An antibody approaching this site has to satisfy several kinds of chemistry at once: a short helix with nonpolar side chains, strands whose backbone can form hydrogen bonds, and loops bearing charges of both signs. The target is a cold shock domain-containing protein from a Chloroflexota bacterium.

Target sequence: MAKVSDRYLTCRTCGNTFLYTVRAQRADRLAQRPQPAQCPGCLALDTLTVRHAGTLTRYNRSRGFGFIRDDDGQTVFVHASELGARRGMAPTMGTRLTYYVEQSERGPRACGVRPEEH

Starting antibody Fv: VH: QVQLPESGPRLVKPSETLSLTCSVSGESISSNIRLWTWIRQHPGKGLEWIGNILKNGITFYSPSLKTRLTISIDTSKNQFYLRLNSATAADTAVYYCARVEVIRRRRRRIVIYLDVWGQGTTVTVSS VL: DIVMTQSPLSLPVTPGEPASISCRSSQSLPPNRRYSGPDWYLQKPGQSPQLLIYLASNRFSGVPDRFSGSGSGTYFTLKISRVEAEDVGVYYCMQPNIEQFTFGQGTKVEIK

Predicted starting complex, target first:
Amino acid sequence: MAKVSDRYLTCRTCGNTFLYTVRAQRADRLAQRPQPAQCPGCLALDTLTVRHAGTLTRYNRSRGFGFIRDDDGQTVFVHASELGARRGMAPTMGTRLTYYVEQSERGPRACGVRPEEH
Amino acid sequence: QVQLPESGPRLVKPSETLSLTCSVSGESISSNIRLWTWIRQHPGKGLEWIGNILKNGITFYSPSLKTRLTISIDTSKNQFYLRLNSATAADTAVYYCARVEVIRRRRRRIVIYLDVWGQGTTVTVSS
Amino acid sequence: DIVMTQSPLSLPVTPGEPASISCRSSQSLPPNRRYSGPDWYLQKPGQSPQLLIYLASNRFSGVPDRFSGSGSGTYFTLKISRVEAEDVGVYYCMQPNIEQFTFGQGTKVEIK
């Protein structure tokens, strides 16, 4: 008699061990799906609009925009209105910021910008 | 200036459902950029996690409460909720809601912490 | 389940002296993976918990630099270089796996 039991798998994204139940194994077999490579937590996190952390590296005072470089080296446009800048005032270069990225007519831009940790 | 006041009945009879609301102000929960949590603290004891919810309705529950627990969210009201069925005296506690911040760091590392907490509401389960 | 075990559970201190609290996880918190906590929280008497340290060693905004966190793998430490009266309360470590957060038992810090 073949014995089918719950198994523990390793999440390829976070490395945590997660339970792969007999019920889930049977459901995947019936649907011809491969066994899961990620834990439920990482799958849930993938559904979030990703919030980034980065550094304000450039700012054009006269045109009211700048660029944030994230910790992976990717840059994104940010409008002065996201930085709380008043007319004629520049934000401090090197400020640590958190933000999310939305697509716009002119490409990706930073939104919901605030100082890292407040 | 995000605030998370908890509200709901402060006295619950045994076997009834404990129901609480967390009202989020200063931020929209419809943006789907973070998740939300319930935590409780029994008299004289430490913090106990209850469960997490994302805007899209995905939940994770404490194994000890899972069979009695429902956490839900209403983005149009900017609120999320706790329901704990079949309450007993052991459910007497201070209940907190909190915001779970999620930030991508380098090499796809994700930072997770609870940065905004409600003031807490005491629920007593007693006849 | 990842169990977080704090030591000591009670820590009487003299103002101006250093204090140290340890937190041990039952499993290695993944060093090269998506999350890595722990986070540290302080609950002052009569207040809600407040975040002090995240990702083992990063001070949250507004937290005085007398607080520092360290550690990796299964063993983590919160240090206060010079305890002040306002530092009394219960300190918790927490591992932030969103499938199940777990807190340590708490360490009560109080003035002798």

Numbering runs sequentially along each chain, and the antibody's binding loops are called H1 to H3 and L1 to L3. All structures and binding effects here are model predictions, and experiments might show otherwise. A script picks the replacements, applying each step to the current lead, initially the starting antibody.

The first step puts arginine in place of light-chain Glu99, in L3. Against the target, this variant is predicted to perform worse than the current lead. Glutamate rests against the target's Pro40 and Gly41 and hydrogen-bonds to the Gly41 backbone. Arginine cannot accept such a bond, a possible explanation, though its own position is too uncertain to interpret.

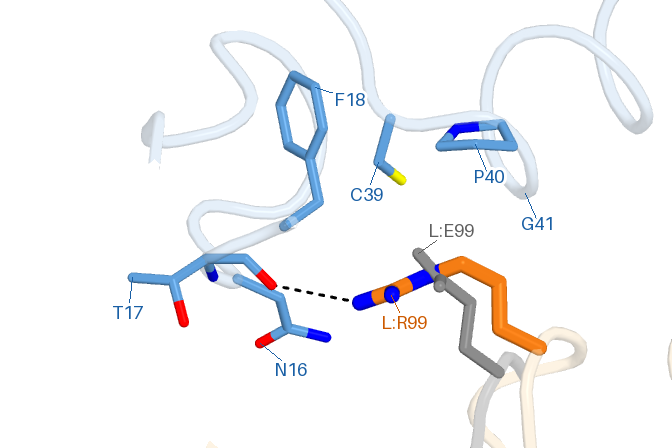
Arginine in place of light-chain Glu99 near the target's Pro40 and Gly41, with the old side chain gray, the new one orange and target residues blue. These views use one predicted model apiece and draw its polar contacts as dashes; the text follows the consensus of the predictions, so the two can differ.

Next come threonine in place of heavy-chain Ser31 and aspartate in place of heavy-chain Asn32 (H1), with tyrosines in place of light-chain Arg33 (L1) and Phe60 (L2). After these replacements, the binder is predicted to hold the target more loosely. Asn32 donates a hydrogen bond to the target's Thr47 backbone, which a charged aspartate side chain cannot do. The tyrosines also give up contacts with the target's Gly15 and Glu117, so the cause may be shared.

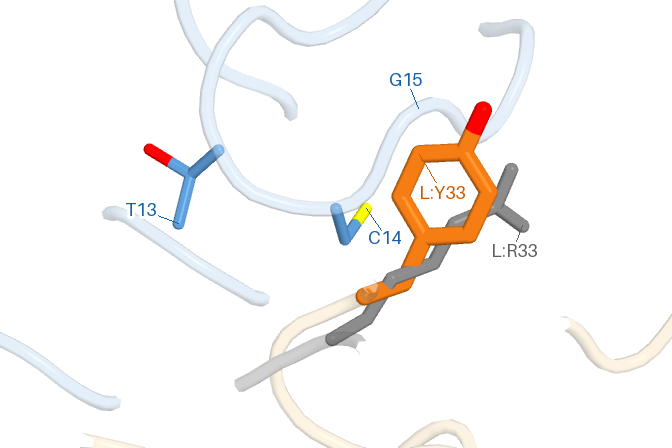
Tyrosine in place of light-chain Arg33, beside the target's Thr13, Cys14 and Gly15.

Lysine in place of heavy-chain Ile33, in H1, appears in the model to improve binding. Isoleucine touches the target's Thr49 and Tyr100, while lysine keeps only Tyr100. Its long carbon stem can lie against an aromatic ring, but the contacts alone do not explain the gain. This variant becomes the current lead.

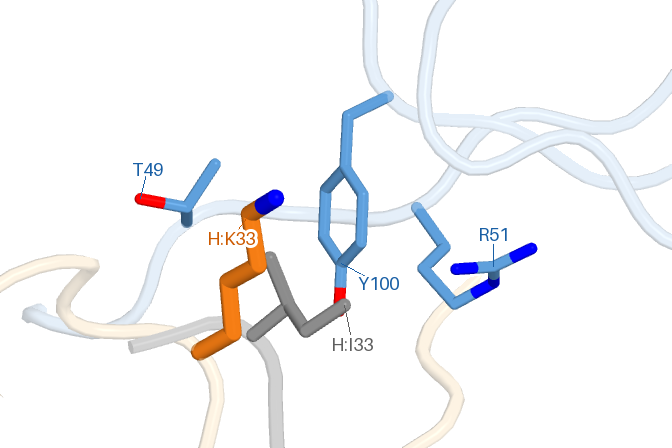
Lysine in place of heavy-chain Ile33, near the target's Thr49, Arg51 and Tyr100.

In our computational screen, methionine in place of heavy-chain Asn32, with phenylalanine in place of light-chain Asn32 (L1), is predicted to weaken binding greatly. Methionine keeps a backbone bond to the target's Thr49 but loses Thr47 and Leu48, plausibly for want of asparagine's compact amide. Phenylalanine finds no stable partner.

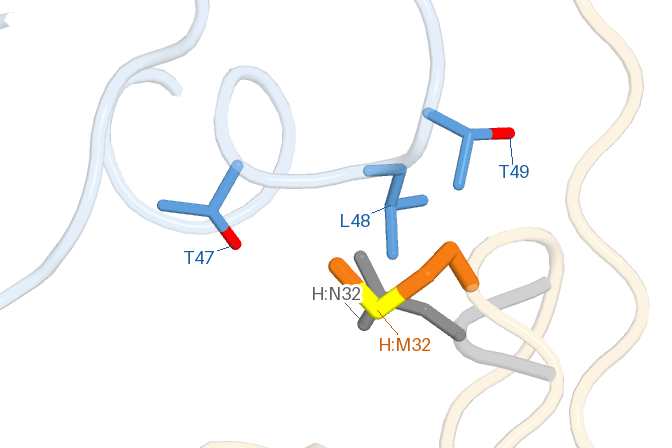
Methionine in place of heavy-chain Asn32 by the target's Thr47, Leu48 and Thr49, with the old binder overlaid on the new pose.

The following step puts histidine in place of heavy-chain Ser31, tryptophan in place of heavy-chain Ile58 (H2), arginine in place of light-chain Tyr54 (framework) and aspartate in place of light-chain Ser61 (L2). This variant is predicted to perform far worse. Tryptophan spreads beyond the target's Ala44 to Pro40 and Leu43, while the other newcomers make no lasting contact. The antibody shifts and heavy-chain Asn32 loses its hold, perhaps displaced by the added bulk.

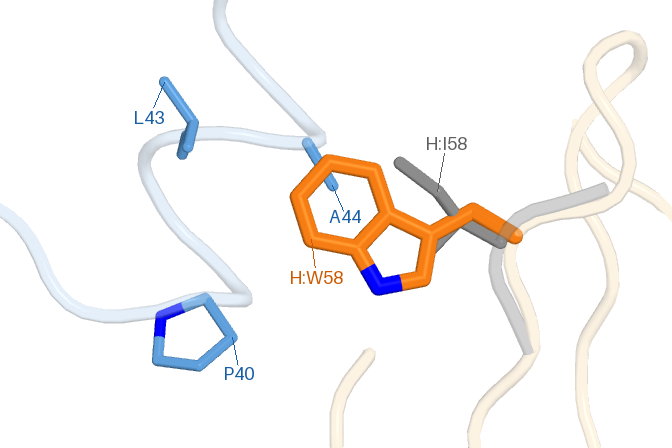
Tryptophan in place of heavy-chain Ile58 by the target's Pro40, Leu43 and Ala44, with the old binder overlaid on the new pose.

With aspartate in place of heavy-chain Asn32, isoleucine in place of heavy-chain Lys33, glycine in place of light-chain Ala56 (L2) and leucine in place of light-chain Glu99, the predicted grip is much looser. Isoleucine and leucine both find target surface to touch, but hydrogen bonds to the target's Thr47, Thr49 and Gly41 disappear. The new packing seems poor compensation.

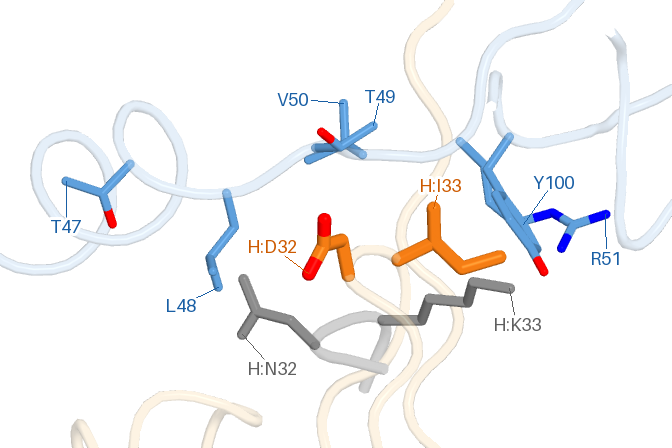
Isoleucine and aspartate in place of heavy-chain Lys33 and Asn32, near the target's Thr47 to Arg51 and Tyr100.

Arginine in place of heavy-chain Leu54 (H2), together with threonine in place of light-chain Ser61, appears to impair modelled binding. Leucine covers the target's Ala44 and Leu48. Arginine adds hydrogen bonds to Ala44 and Thr47, but a charge may be costly on this largely nonpolar patch. Light-chain Tyr35 also loses the target's Cys14 and Asn16.

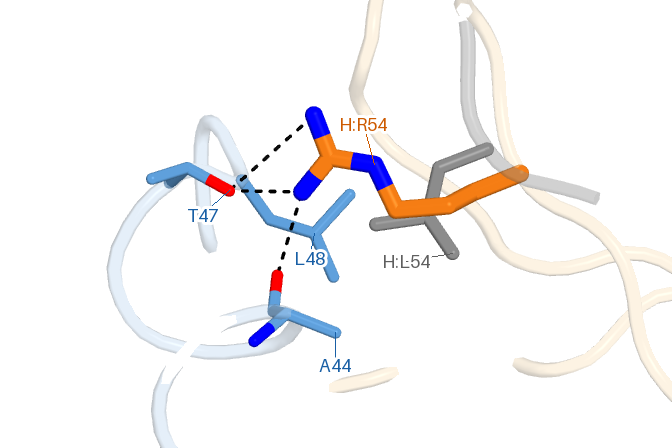
Arginine in place of heavy-chain Leu54, by the target's Ala44, Thr47 and Leu48.

Leucine in place of heavy-chain Arg34 (H1), with tyrosine in place of light-chain Asn97 (L3), is predicted to weaken binding sharply. Leucine, like arginine, only grazes the target, while tyrosine settles against the target's Asn16 and Cys39. Heavy-chain Asn32 and Val102 both lose the target's Leu48, suggesting that a gain in one spot disturbs the fit elsewhere.

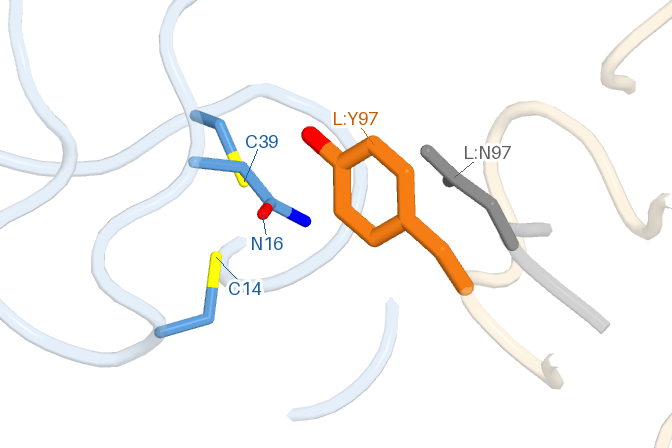
Tyrosine in place of light-chain Asn97, near the target's Cys14, Asn16 and Cys39.

Another step puts methionine in place of heavy-chain Leu54, isoleucine in place of heavy-chain Phe60 (H2), glutamine in place of heavy-chain Glu101 (H3) and alanine in place of light-chain Asn58 (L2). The variant is predicted to perform worse. Methionine and isoleucine preserve nonpolar contact, but neutral glutamine loses the salt bridge to the target's Arg114, and alanine cannot hydrogen-bond to His118. Heavy-chain Asn32 also loses its bond to Thr47.

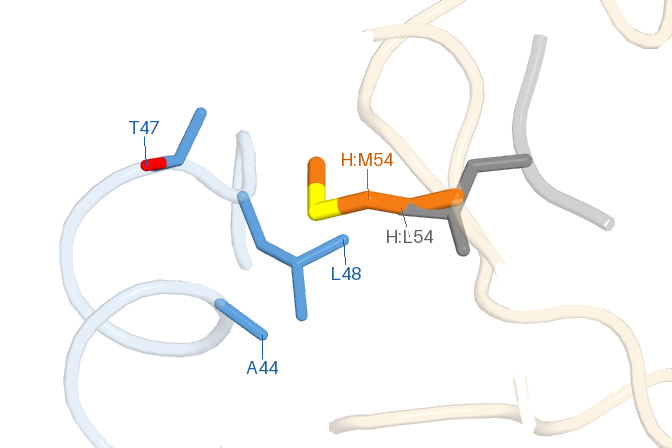
Methionine in place of heavy-chain Leu54, by the target's Ala44, Thr47 and Leu48.

With serine in place of heavy-chain Arg106 (H3) and glycine in place of light-chain Arg33, the binder is predicted to hold on more tightly. The arginines' salt bridge to the target's Asp72 and hydrogen bond to Asn16 both go. However, heavy-chain Ile103 now meets the target's Ala53 and Thr98, and heavy-chain Arg105 pairs its backbone with Asp71. Trimming these side chains may let H3 seat better. Both replacements enter the current lead.

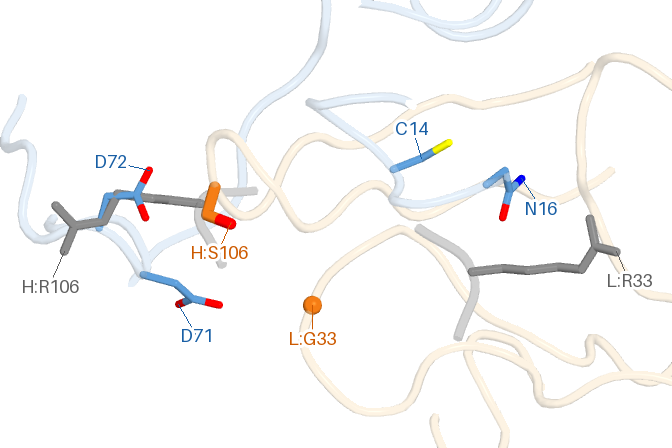
Serine in place of heavy-chain Arg106 and glycine in place of light-chain Arg33, with the target's Cys14, Asn16, Asp71 and Asp72.

Phenylalanine in place of heavy-chain Lys33, aspartate in place of heavy-chain Arg104 (H3), histidine in place of light-chain Ser61 and leucine in place of light-chain Ile98 (L3) together appear to impair modelled binding severely. Arg104 forms a salt bridge with the target's Asp46 and backbone bonds with Arg51 and Ala53. Aspartate keeps none of these, possibly because the reversed charge unsettles the loop. Heavy-chain Asn32 comes loose too.

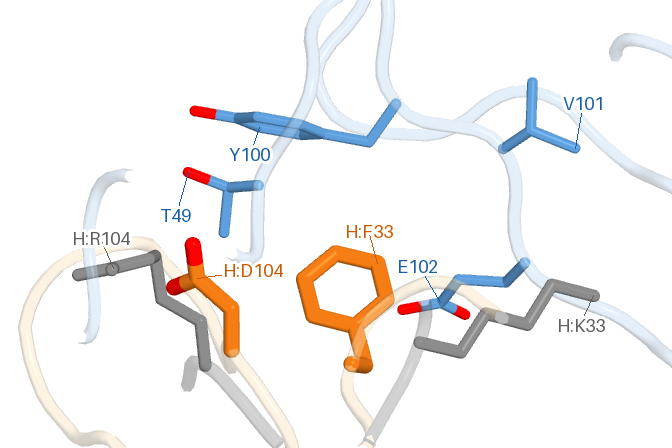
Aspartate and phenylalanine in place of heavy-chain Arg104 and Lys33, with the target's Thr49 and Tyr100 to Glu102 and the old binder overlaid on the new pose.

Arginine in place of light-chain Asn58 is predicted to leave binding about the same. Asparagine bonds to the target's Glu117 backbone and touches His118, whereas arginine merely brushes both. Those contacts seem dispensable here, and the current lead stays.

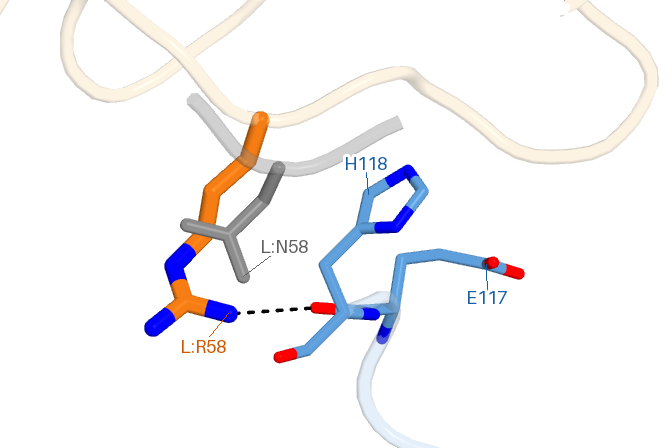
Arginine in place of light-chain Asn58, near the target's Glu117 and His118.

Next are phenylalanine in place of heavy-chain Asn32, tyrosine in place of heavy-chain Arg107 (H3), leucine in place of light-chain Pro30 (L1) and arginine in place of light-chain Ser61. This variant is predicted to perform far worse. The antibody moves: phenylalanine leaves the target's Thr47 to Thr49 for Tyr100, Cys111 and Gly112, and tyrosine trades the salt bridge with Asp72 for Thr13. The rings find partners, but apparently in a poorer arrangement.

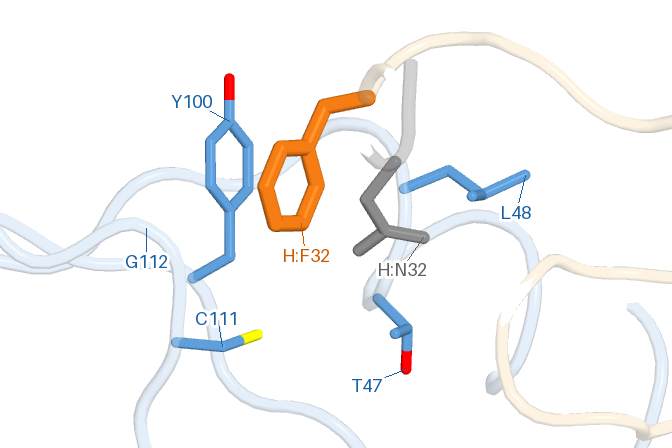
Phenylalanine in place of heavy-chain Asn32, with the target's Thr47, Leu48, Tyr100, Cys111 and Gly112 and the old binder overlaid on the new pose.

With aspartate in place of heavy-chain Asn32, methionine in place of heavy-chain Leu54, lysine in place of heavy-chain Arg109 (H3) and glutamate in place of light-chain Ser61, the predicted hold is looser. Methionine matches leucine's contacts, and lysine stays clear of the target. Likelier causes are aspartate, which again loses the target's Thr47 and Leu48, and glutamate, which loses the like-charged Glu117.

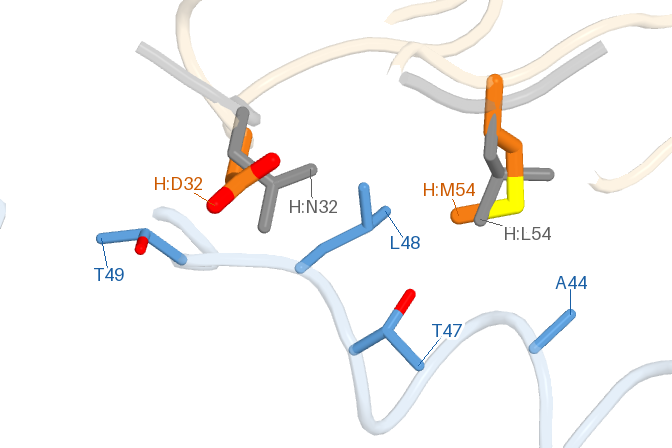
Aspartate and methionine in place of heavy-chain Asn32 and Leu54, by the target's Ala44 and Thr47 to Thr49.

Lysine in place of heavy-chain Arg105 (H3), leucines in place of light-chain Pro30 and Tyr35 (L1), and aspartate in place of light-chain Ile98 appear to impair modelled binding. Lysine keeps the salt bridge to the target's Glu116 but loses the backbone bond to Asp71. Aspartate still meets the target's Gly41 and Leu45, a nonpolar surface probably better suited to isoleucine.

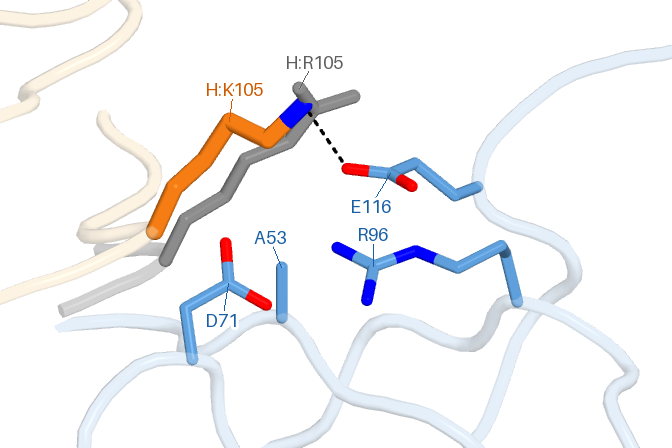
Lysine in place of heavy-chain Arg105, near the target's Ala53, Asp71, Arg96 and Glu116.

Histidine in place of heavy-chain Arg34, leucine in place of light-chain Arg34 (L1), arginine in place of light-chain Asn58 and serine in place of light-chain Asn97 are together predicted to strengthen binding. Histidine gives up a hydrogen bond to the target's Tyr100, leucine keeps only Cys14, and serine makes no lasting contact. Arg58 now forms salt bridges with the target's Glu116 and Glu117, while heavy-chain Glu101 regains Arg114 and heavy-chain Val102 pairs its backbone with Arg51. Since Arg58 alone made little difference earlier, any benefit from it seems to depend on the surrounding changes. All four are kept.

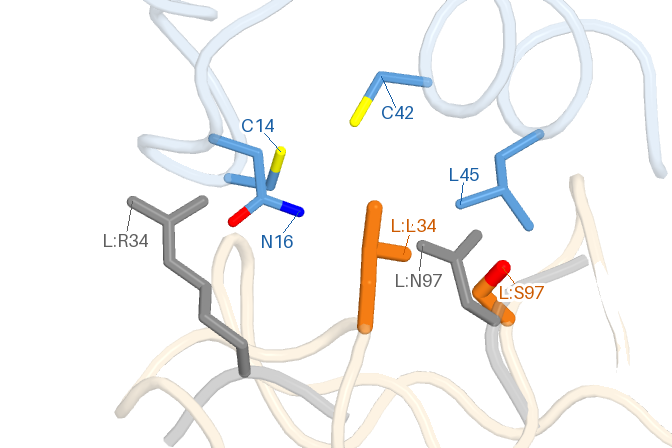
Leucine and serine in place of light-chain Arg34 and Asn97, near the target's Cys14, Asn16, Cys42 and Leu45, with the old binder overlaid on the new pose.

That variant is the best overall, with a confidently modelled interface and far better predicted binding than the start. It carries heavy-chain Lys33, His34 and Ser106, and light-chain Gly33, Leu34, Arg58 and Ser97.

Final design: VH: QVQLPESGPRLVKPSETLSLTCSVSGESISSNKHLWTWIRQHPGKGLEWIGNILKNGITFYSPSLKTRLTISIDTSKNQFYLRLNSATAADTAVYYCARVEVIRRSRRRIVIYLDVWGQGTTVTVSS VL: DIVMTQSPLSLPVTPGEPASISCRSSQSLPPNGLYSGPDWYLQKPGQSPQLLIYLASRRFSGVPDRFSGSGSGTYFTLKISRVEAEDVGVYYCMQPSIEQFTFGQGTKVEIK

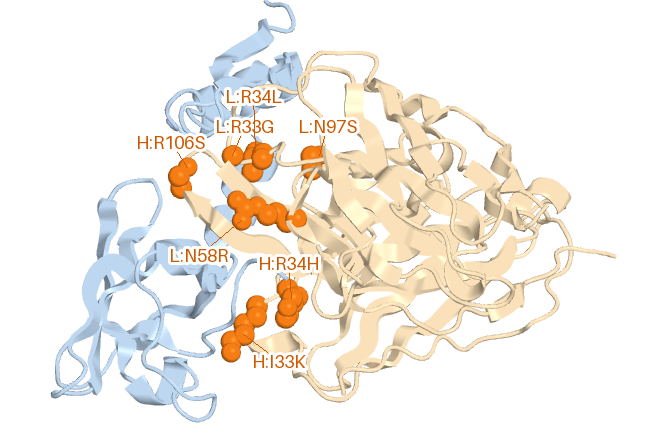
The final complex, with the target pale blue, the binder pale orange and side chains that differ from the start as orange spheres.

For this target, the predictions favor a compact amide at heavy-chain 32, facing the target's Thr47 to Thr49. Every variant that replaces this asparagine fares worse, though it is never changed alone. Next door, lysine is preferred to isoleucine against the target's Tyr100. The target's helix is best met by nonpolar side chains, namely heavy-chain Leu54, Ile58, Phe60 and Ile110 and light-chain Ile98, with light-chain Glu99 bonding to the Gly41 backbone.

The predictions also favor an H3 loop whose Val102 and Arg104 pair backbone to backbone with the target's Arg51 to Ala53 strand, with nonpolar Ile103 packed alongside. Charges fit best with a definite partner: heavy-chain Glu101 with the target's Arg114, heavy-chain Arg105 with Asp71 and Glu116, and light-chain Arg58 with Glu116 and Glu117. They argue against arginine at light-chain 99 and, more tentatively, against acid at heavy-chain 104, charges on the helix's nonpolar face, and bulky rings that gain local contact while disturbing the rest of the fit.